Mutational analysis of a minibinder against methylated-DNA--[protein]-cysteine S-methyltransferase

The site on methylated-DNA--[protein]-cysteine S-methyltransferase posed a mixed chemical problem: positively charged side chains lay beside a hydrophobic pair of leucines, followed by polar groups, exposed backbone and a tyrosine. The starting design, an 84-residue minibinder, faced this surface with its helices 2 and 3.

Target sequence: MARELRSKSFDEKVWLKLKEIPYGRVTTYKAIAIALGKPNAARAVGNACRKNPSAPDVPCHRVVKSNGGLGGYAKGPKRKKLLLQSEGVEIKNGVVENFYKILLKPRHI

Starting binder sequence: QNSISPEAQEAFVRELARKEASAIRRQRARGKSEDDIEEGRIKSMITAISAFLAPIKDKEERRELHAEINQRILREIAEILASQ

Folding the sequences together gives this model.
Amino acid sequence: MARELRSKSFDEKVWLKLKEIPYGRVTTYKAIAIALGKPNAARAVGNACRKNPSAPDVPCHRVVKSNGGLGGYAKGPKRKKLLLQSEGVEIKNGVVENFYKILLKPRHI
Amino acid sequence: QNSISPEAQEAFVRELARKEASAIRRQRARGKSEDDIEEGRIKSMITAISAFLAPIKDKEERRELHAEINQRILREIAEILASQ
């Protein structure tokens, strides 16, 4: 895994990190950027997520904003909400409920 | 405080998986896109699972069981569709 990451583009590294997010959990664009050793790259992580060629199998829908707001999704915000809800994630007024209980920190992805 | 027996969970999983697999086959036969079929299945399963789990008052227990049951149903759907 680590040796493969050296030969991959930034986008590909993001997509590999997305696979680490368990069903029913979420993380943030910032947390992924930190986990990749590029803590200031949250916007680039978002761009990589929008380019995800294998949604939802590579689960970019599990990446949300640091405030718990959903953010965008390649197949639209409605589909993102539905996918999260199907995984038991509750959403109220566009924000993940109990966010800090289901949030994965950088050290766990 | 209310709980749902493993037997009731198993019966619900099997019944809903059969219903959803049948719906997928009918929609494919009608020429519906896979994207529209998936959206309908997601909505249908959220509704059915939420209703089934309504007696569970603890929100965290309900959330965790929802995720588990949803995965079990998806696996069963895949098995049904692969067997035919």

All structures and binding effects were model predictions, and experiments might show otherwise. Each mutant was built from and compared with the best binder so far, termed the reference.

1. I42L changed a helix 2 residue that packed against target Leu82 and Leu83, while E60S and E61K replaced helix 3 glutamates without steady contacts. When introduced into this binder, the mutations were predicted to improve binding greatly, and the mutant became the reference. Leu42 kept both leucine contacts, Ser60 grazed target Lys101, and binder Asn70 gained a hydrogen bond to the backbone of target Ser86. Leucine may have fitted the hydrophobic patch better, but its contribution was not isolated.

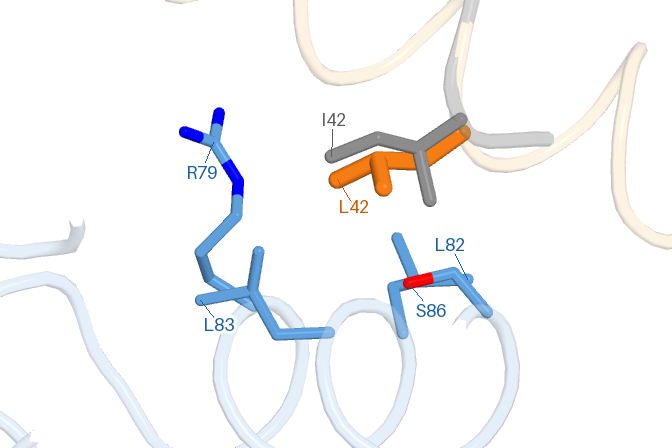
I42L beside target Leu82 and Leu83, with the old side chain gray, the new one orange and target residues blue. Dashes in these pictures mark polar contacts in a single prediction; some don't hold up in repeat predictions, and the text doesn't count them.

2. R63M, H66S and N70I altered helix 3, where Arg63 touched target Gly88 and Ile102, His66 touched Gly88, and Asn70 hydrogen-bonded to target Tyr23 and Ser86. Predicted binding after these mutations was much weaker. The mutant could not be placed reliably, possibly because several polar anchors were removed together.

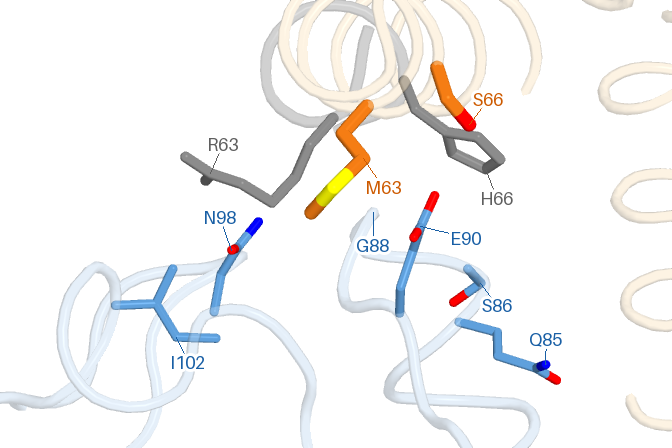
R63M and H66S near target Gln85, Gly88 and Ile102.

3. I46V shortened a helix 2 side chain lying against target Leu82, Gln85 and Ser86; D58N and I69L changed residues without steady contacts. The variant probably bound more strongly, according to the model, and became the reference. Val46 retained target Gln85 and Ser86. Binder Asp35 regained a salt bridge to target Arg79, Glu39 packed against that arginine, and Ala67 gained a backbone hydrogen bond to target Tyr23. The smaller valine may have let the helices settle more favorably.

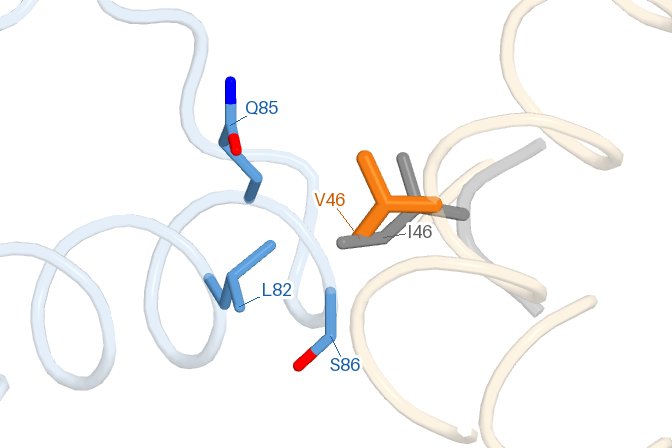
I46V beside target Leu82, Gln85 and Ser86.

4. R30Q, K59S and H66K replaced a noncontacting helix 1 arginine, a lysine grazing target Glu97 and Asn98, and a histidine hydrogen-bonded to the backbone of target Gln85. When introduced, they impaired predicted binding. Lys66 still touched target Gly88 but lacked the hydrogen bond, and binder Asn70 lost its bond to target Ser86. Poorer pairing with the target backbone was a plausible cause.

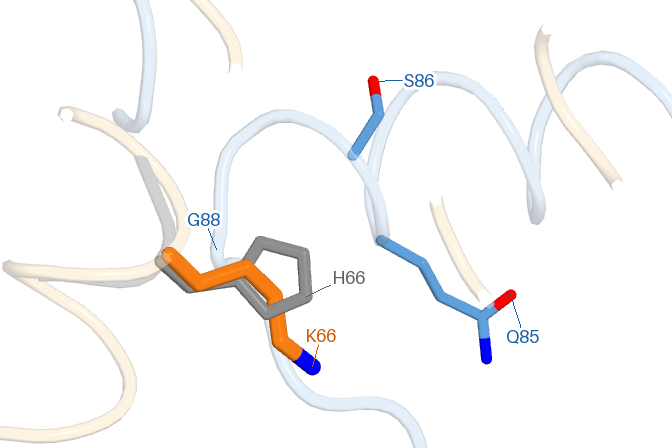
H66K beside target Gln85, Ser86 and Gly88.

5. V46T, R63Q and A67Y changed residues touching target Gln85 and Ser86, Gly88 and Ile102, and Tyr23, respectively. Computed binding afterward was much weaker. Gln63 bonded to the backbone of target Gly24 but left Ile102, and Thr46 left target Ser86. Tyr67 reached target Glu87 but lost the bond to Tyr23. Its bulk may have displaced helix 3, since binder Asn70 also lost its bond to target Ser86.

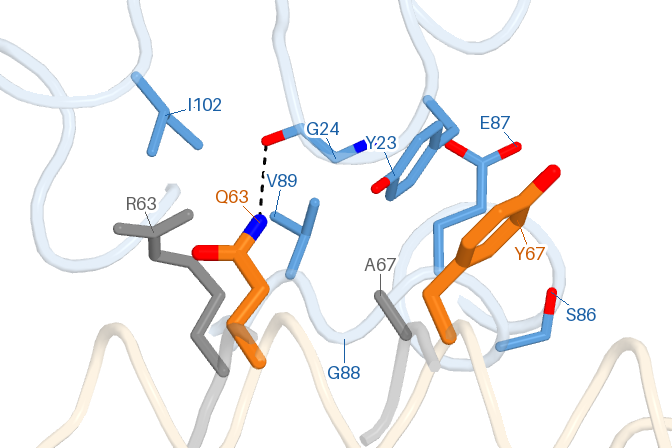
R63Q and A67Y near target Tyr23, Gly24, Glu87 and Gly88.

6. D35N neutralized a helix 2 aspartate that formed salt bridges with target Lys75 and Arg79. It came with K59S at the interface edge and H66L at the contact with target Gln85 and Gly88. The variant was predicted to bind less strongly. Asn35 kept only hydrogen bonds to target Arg79, Leu66 moved against target Ser86, and binder Arg63 left target Ile102. New packing apparently did not repay the lost polar interactions.

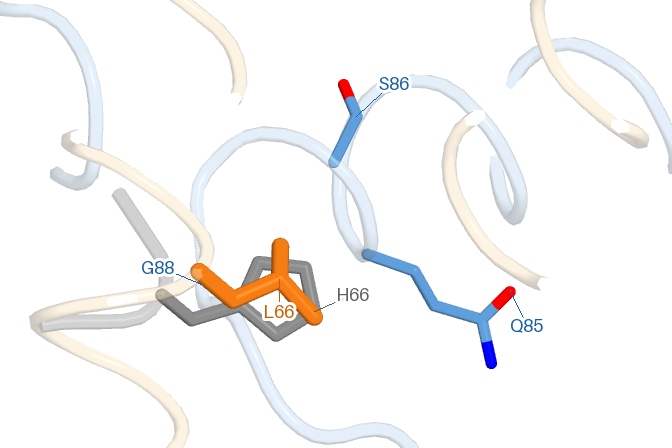
H66L beside target Gln85, Ser86 and Gly88.

7. E39W, K43F and A67L replaced a glutamate paired with target Lys78 and Arg79, a lysine against target Leu82, and an alanine against target Tyr23. In this binder, they severely impaired modelled binding. Trp39 covered target Arg79, Leu82 and Leu83, while Phe43 and Leu67 kept their predecessors' packing partners. However, the Glu39 salt bridges disappeared, as did that between binder Asp35 and target Lys75, suggesting that hydrophobic bulk was a poor substitute for charge pairing.

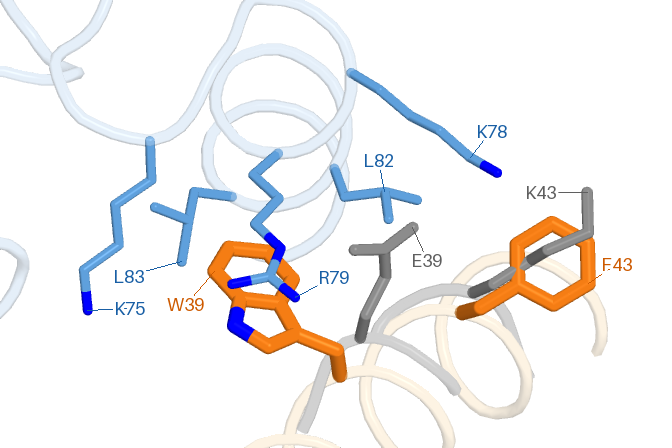
E39W and K43F near target Lys78, Arg79, Leu82 and Leu83.

8. E38D shortened a residue grazing target Pro56 and Arg79, E39Q neutralized the partner of target Lys78 and Arg79, and R63Q altered the contact with target Gly88 and Ile102. Binding after these mutations was predicted to be far weaker. Gln39 hydrogen-bonded to target Arg79, and Gln63 and Ser60 to target Asn98. These bonds probably could not offset salt bridges lost at binder positions 39 and 35.

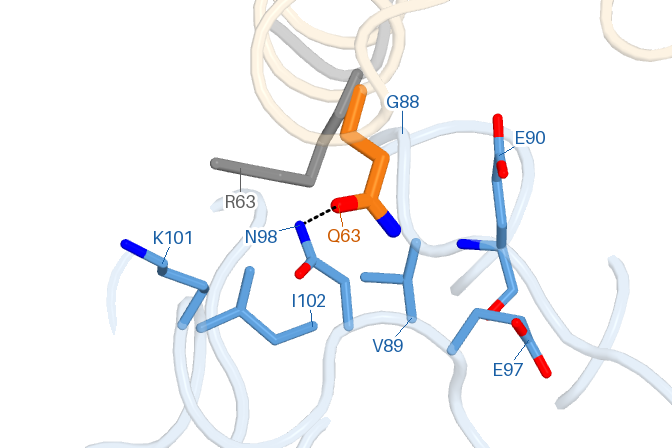
R63Q near target Gly88, Glu90, Asn98 and Ile102.

9. D35G, R62L and R63N replaced the salt-bridge partner of target Lys75 and Arg79, that of target Glu90, and the arginine against target Gly88 and Ile102. The variant was expected to bind far less strongly. No dependable complex emerged, perhaps because both helices had lost complementary charges; glycine also tends to destabilize helices.

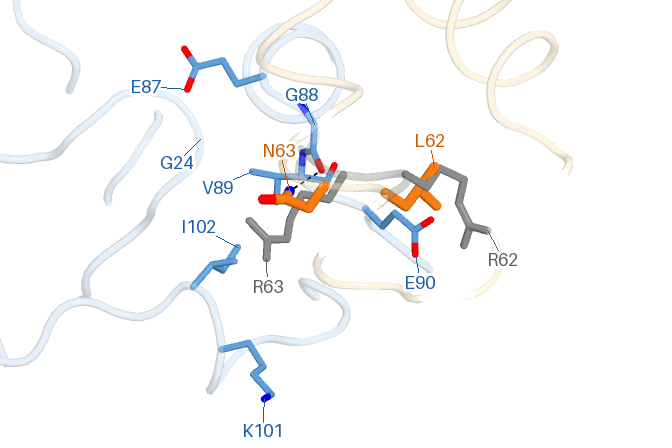
R63N and R62L near target Gly88, Glu90 and Ile102.

10. D35N, L42Y and R63F changed residues facing target Lys75 and Arg79, Leu82 and Leu83, and Gly88 and Ile102, respectively. When introduced together, they greatly impaired predicted binding. The binder's placement was uncertain, so crowding by the aromatic rings and loss of charge remained only possible explanations.

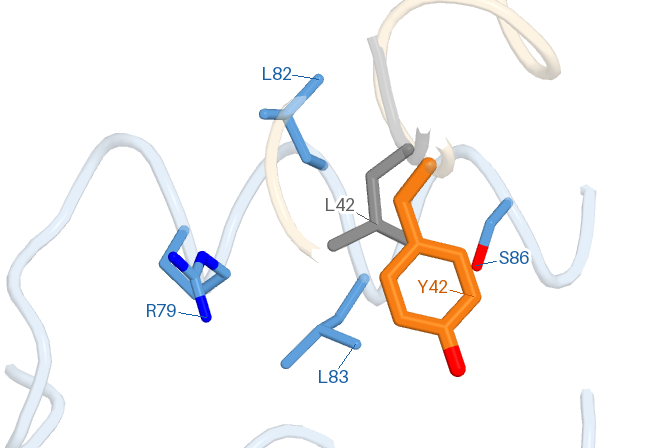
L42Y, superimposed on the reference pose, beside target Leu82 and Leu83.

11. D35E, E39N and R62H altered the residues that formed salt bridges with target Lys75, Lys78, Arg79 and Glu90. Modelled binding after these mutations was weaker. Asn39 hydrogen-bonded to target Arg79, while Glu35 only brushed that arginine and His62 scarcely reached target Glu90. Glu35 lost its salt bridges despite keeping its charge, suggesting that side-chain length also mattered.

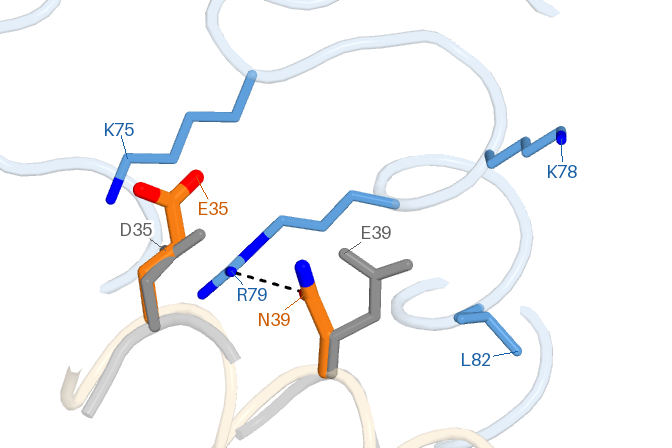
E39N and D35E near target Lys75, Lys78 and Arg79.

12. D35E lengthened the partner of target Lys75 and Arg79, while H66P and N70W replaced residues hydrogen-bonded to target Gln85, Ser86 and Tyr23. By prediction, the variant probably bound much less strongly. It had no reliable binding geometry. Proline may have disrupted helix 3, and tryptophan may have been too large for the asparagine's place.

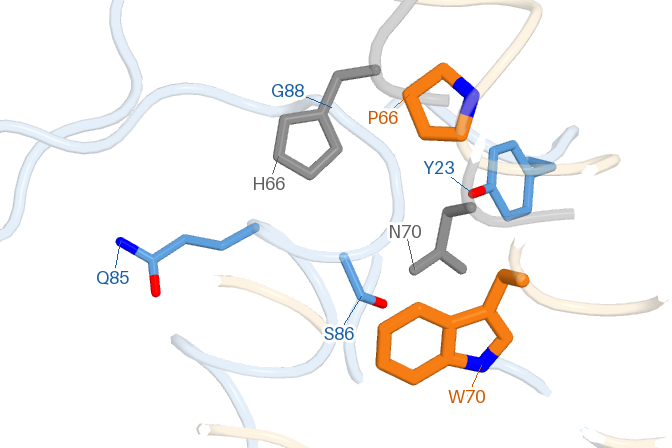
N70W and H66P near target Tyr23, Gln85 and Ser86.

13. K43H changed a contact with target Leu82, N70S shortened the residue linking target Tyr23 and Ser86, and Q71I changed another contact with Tyr23. In this binder, the mutations were predicted to impair binding severely. His43 and Ile71 kept their packing partners, and Ser70 bonded to target Ser86 but not Tyr23, perhaps being too short to span both. Binder Ala67 also lost its bond to target Tyr23, and contacts with target Arg79 diminished.

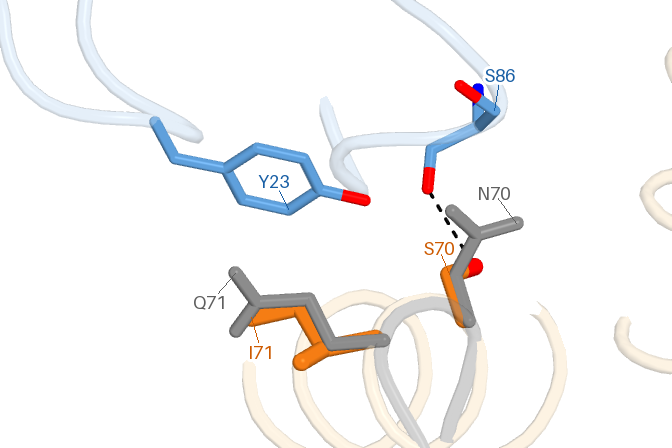
N70S and Q71I beside target Tyr23 and Ser86.

14. R62Y, R63L and H66E replaced the helix 3 residues contacting target Glu90, Gly88, Ile102 and Gln85. Computed binding after these mutations was far weaker. The model found no trustworthy arrangement. Removing both arginines while adding a carboxylate may have made this face repel target Glu87 and Glu90.

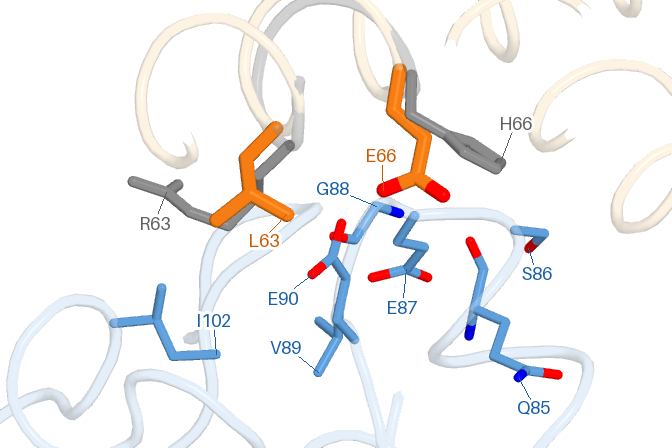
H66E and R63L, superimposed on the reference pose, near target Gln85, Gly88 and Glu90.

15. E39D shortened the partner of target Lys78 and Arg79, while R63Y and A67Y changed residues against target Gly88, Ile102 and Tyr23. The variant was predicted to bind much less strongly. Its contacts could not be assigned reliably, although the tyrosines may have obstructed the close approach of helix 3.

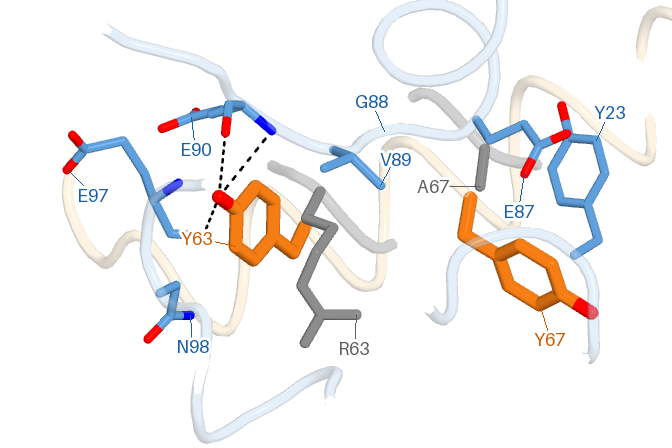
R63Y and A67Y near target Tyr23, Glu87 and Gly88.

16. E39D, H66N and Q71M changed the partners of target Lys78 and Arg79, Gln85 and Gly88, and Tyr23, respectively. When introduced, they greatly impaired computed binding. Asp39 paired only with target Arg79, Asn66 retained only target Gly88, and Met71 made no lasting contact. Binder Ala67 and Asn70 lost their hydrogen bonds to target Tyr23. Shorter reach at positions 39 and 66 and a looser hold on the tyrosine probably contributed.

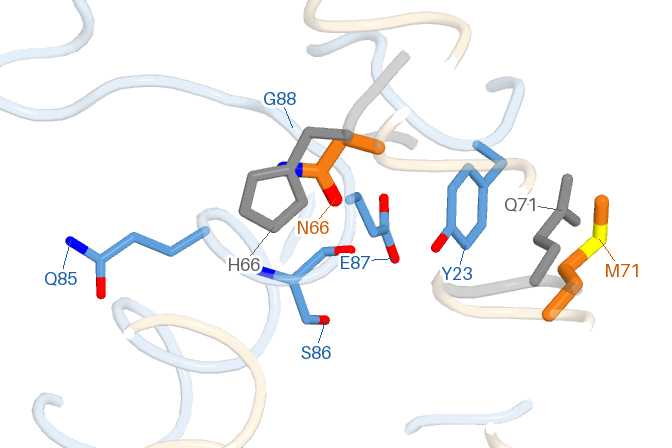
H66N and Q71M near target Tyr23, Gln85 and Gly88.

17. L42D replaced the leucine against target Leu82 and Leu83, and A67E and Q71H changed residues against target Tyr23. Predicted binding afterward was much weaker. No well-defined complex resulted, plausibly because burying carboxylates against nonpolar surfaces strips them of water without supplying a countercharge.

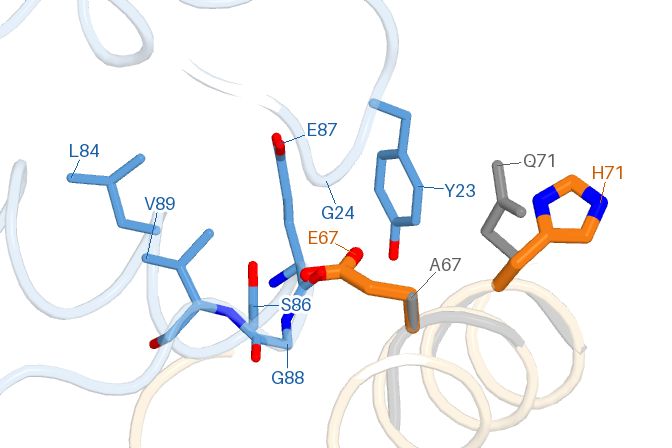
A67E and Q71H, superimposed on the reference pose, near target Tyr23 and Glu87.

18. D35Y and E39Q replaced the acids facing target Lys75, Lys78 and Arg79, and N70L replaced the asparagine bonded to target Tyr23 and Ser86. The variant was expected to bind far less strongly. Its position on the target was unresolved, consistent with the removal of polar anchors from both helices.

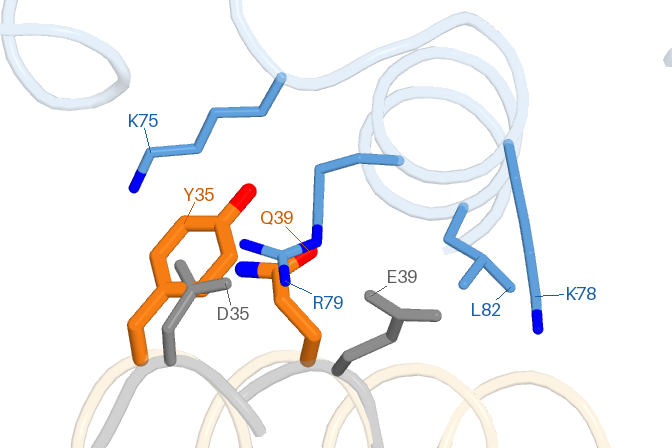
E39Q and D35Y, superimposed on the reference pose, near target Lys75, Lys78 and Arg79.

19. K32L and E68S changed residues without steady contacts, while H66K replaced the histidine touching target Gln85 and Gly88. In this binder, they severely impaired predicted binding. Lys66 again lacked the bond to target Gln85. Binder Glu38 gained contacts with target Pro56 and Lys75, but binder Arg62 lost its salt bridge to target Glu90 and Arg63 left target Ile102. The lysine may have disturbed the nearby arginines, although these losses were not seen with H66K in mutant 4.

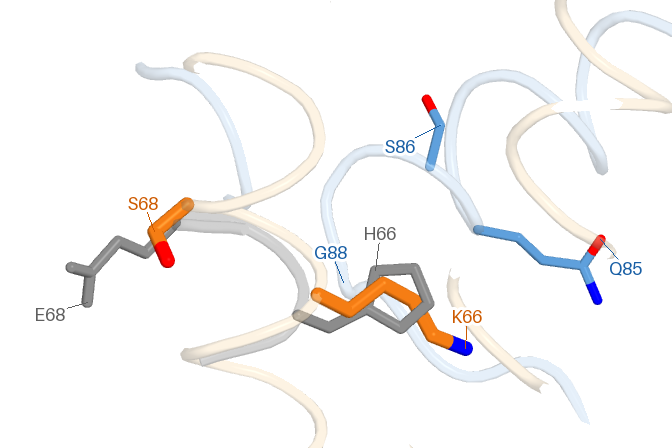
H66K and E68S with target Gln85, Ser86 and Gly88.

The best design was mutant 3, which carried I42L, I46V, D58N, E60S, E61K and I69L. It was predicted to bind far more strongly than the starting design, and its interface was modelled with confidence.

Final binder sequence: QNSISPEAQEAFVRELARKEASAIRRQRARGKSEDDIEEGRLKSMVTAISAFLAPIKNKSKRRELHAELNQRILREIAEILASQ

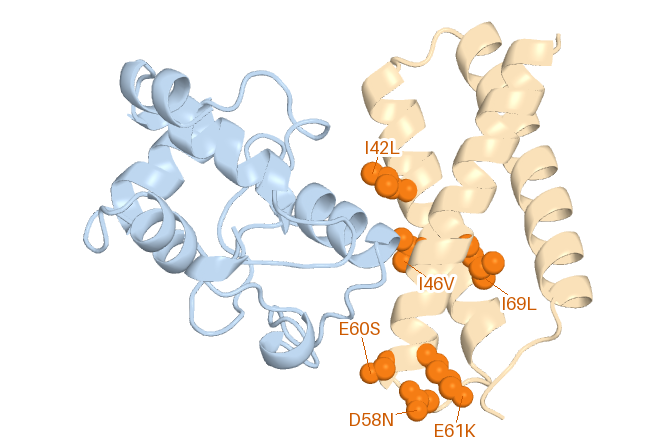
The final complex, with the target pale blue, the binder pale orange and side chains differing from the start as orange spheres.

On binder helix 2, the predictions favored acids of particular lengths: Asp35 for target Lys75 and Arg79, and Glu39 for target Lys78 and Arg79. Beside these they favored modest aliphatic side chains, with Leu42 against target Leu82 and Leu83 and Val46 against target Gln85 and Ser86. Binder Lys43 added packing against target Leu82.

On helix 3, they favored Arg62 paired with target Glu90, the long Arg63 against target Gly88 and Ile102, and His66 bonded to the backbone of target Gln85. A small Ala67 and the amides Asn70 and Gln71 surrounded target Tyr23, with Asn70 also reaching the backbone of target Ser86.

The predictions argued against neutralizing or resizing the two acids, replacing the arginines or hydrogen-bonding residues of this helix 3 face, and placing aromatic bulk or negative charge at binder positions 42 and 67. Because mutations always came in combination, these preferences were inferred from recurring patterns. Overall, matched charges and well-placed hydrogen bonds around a compact hydrophobic contact fared better in prediction than added hydrophobic bulk.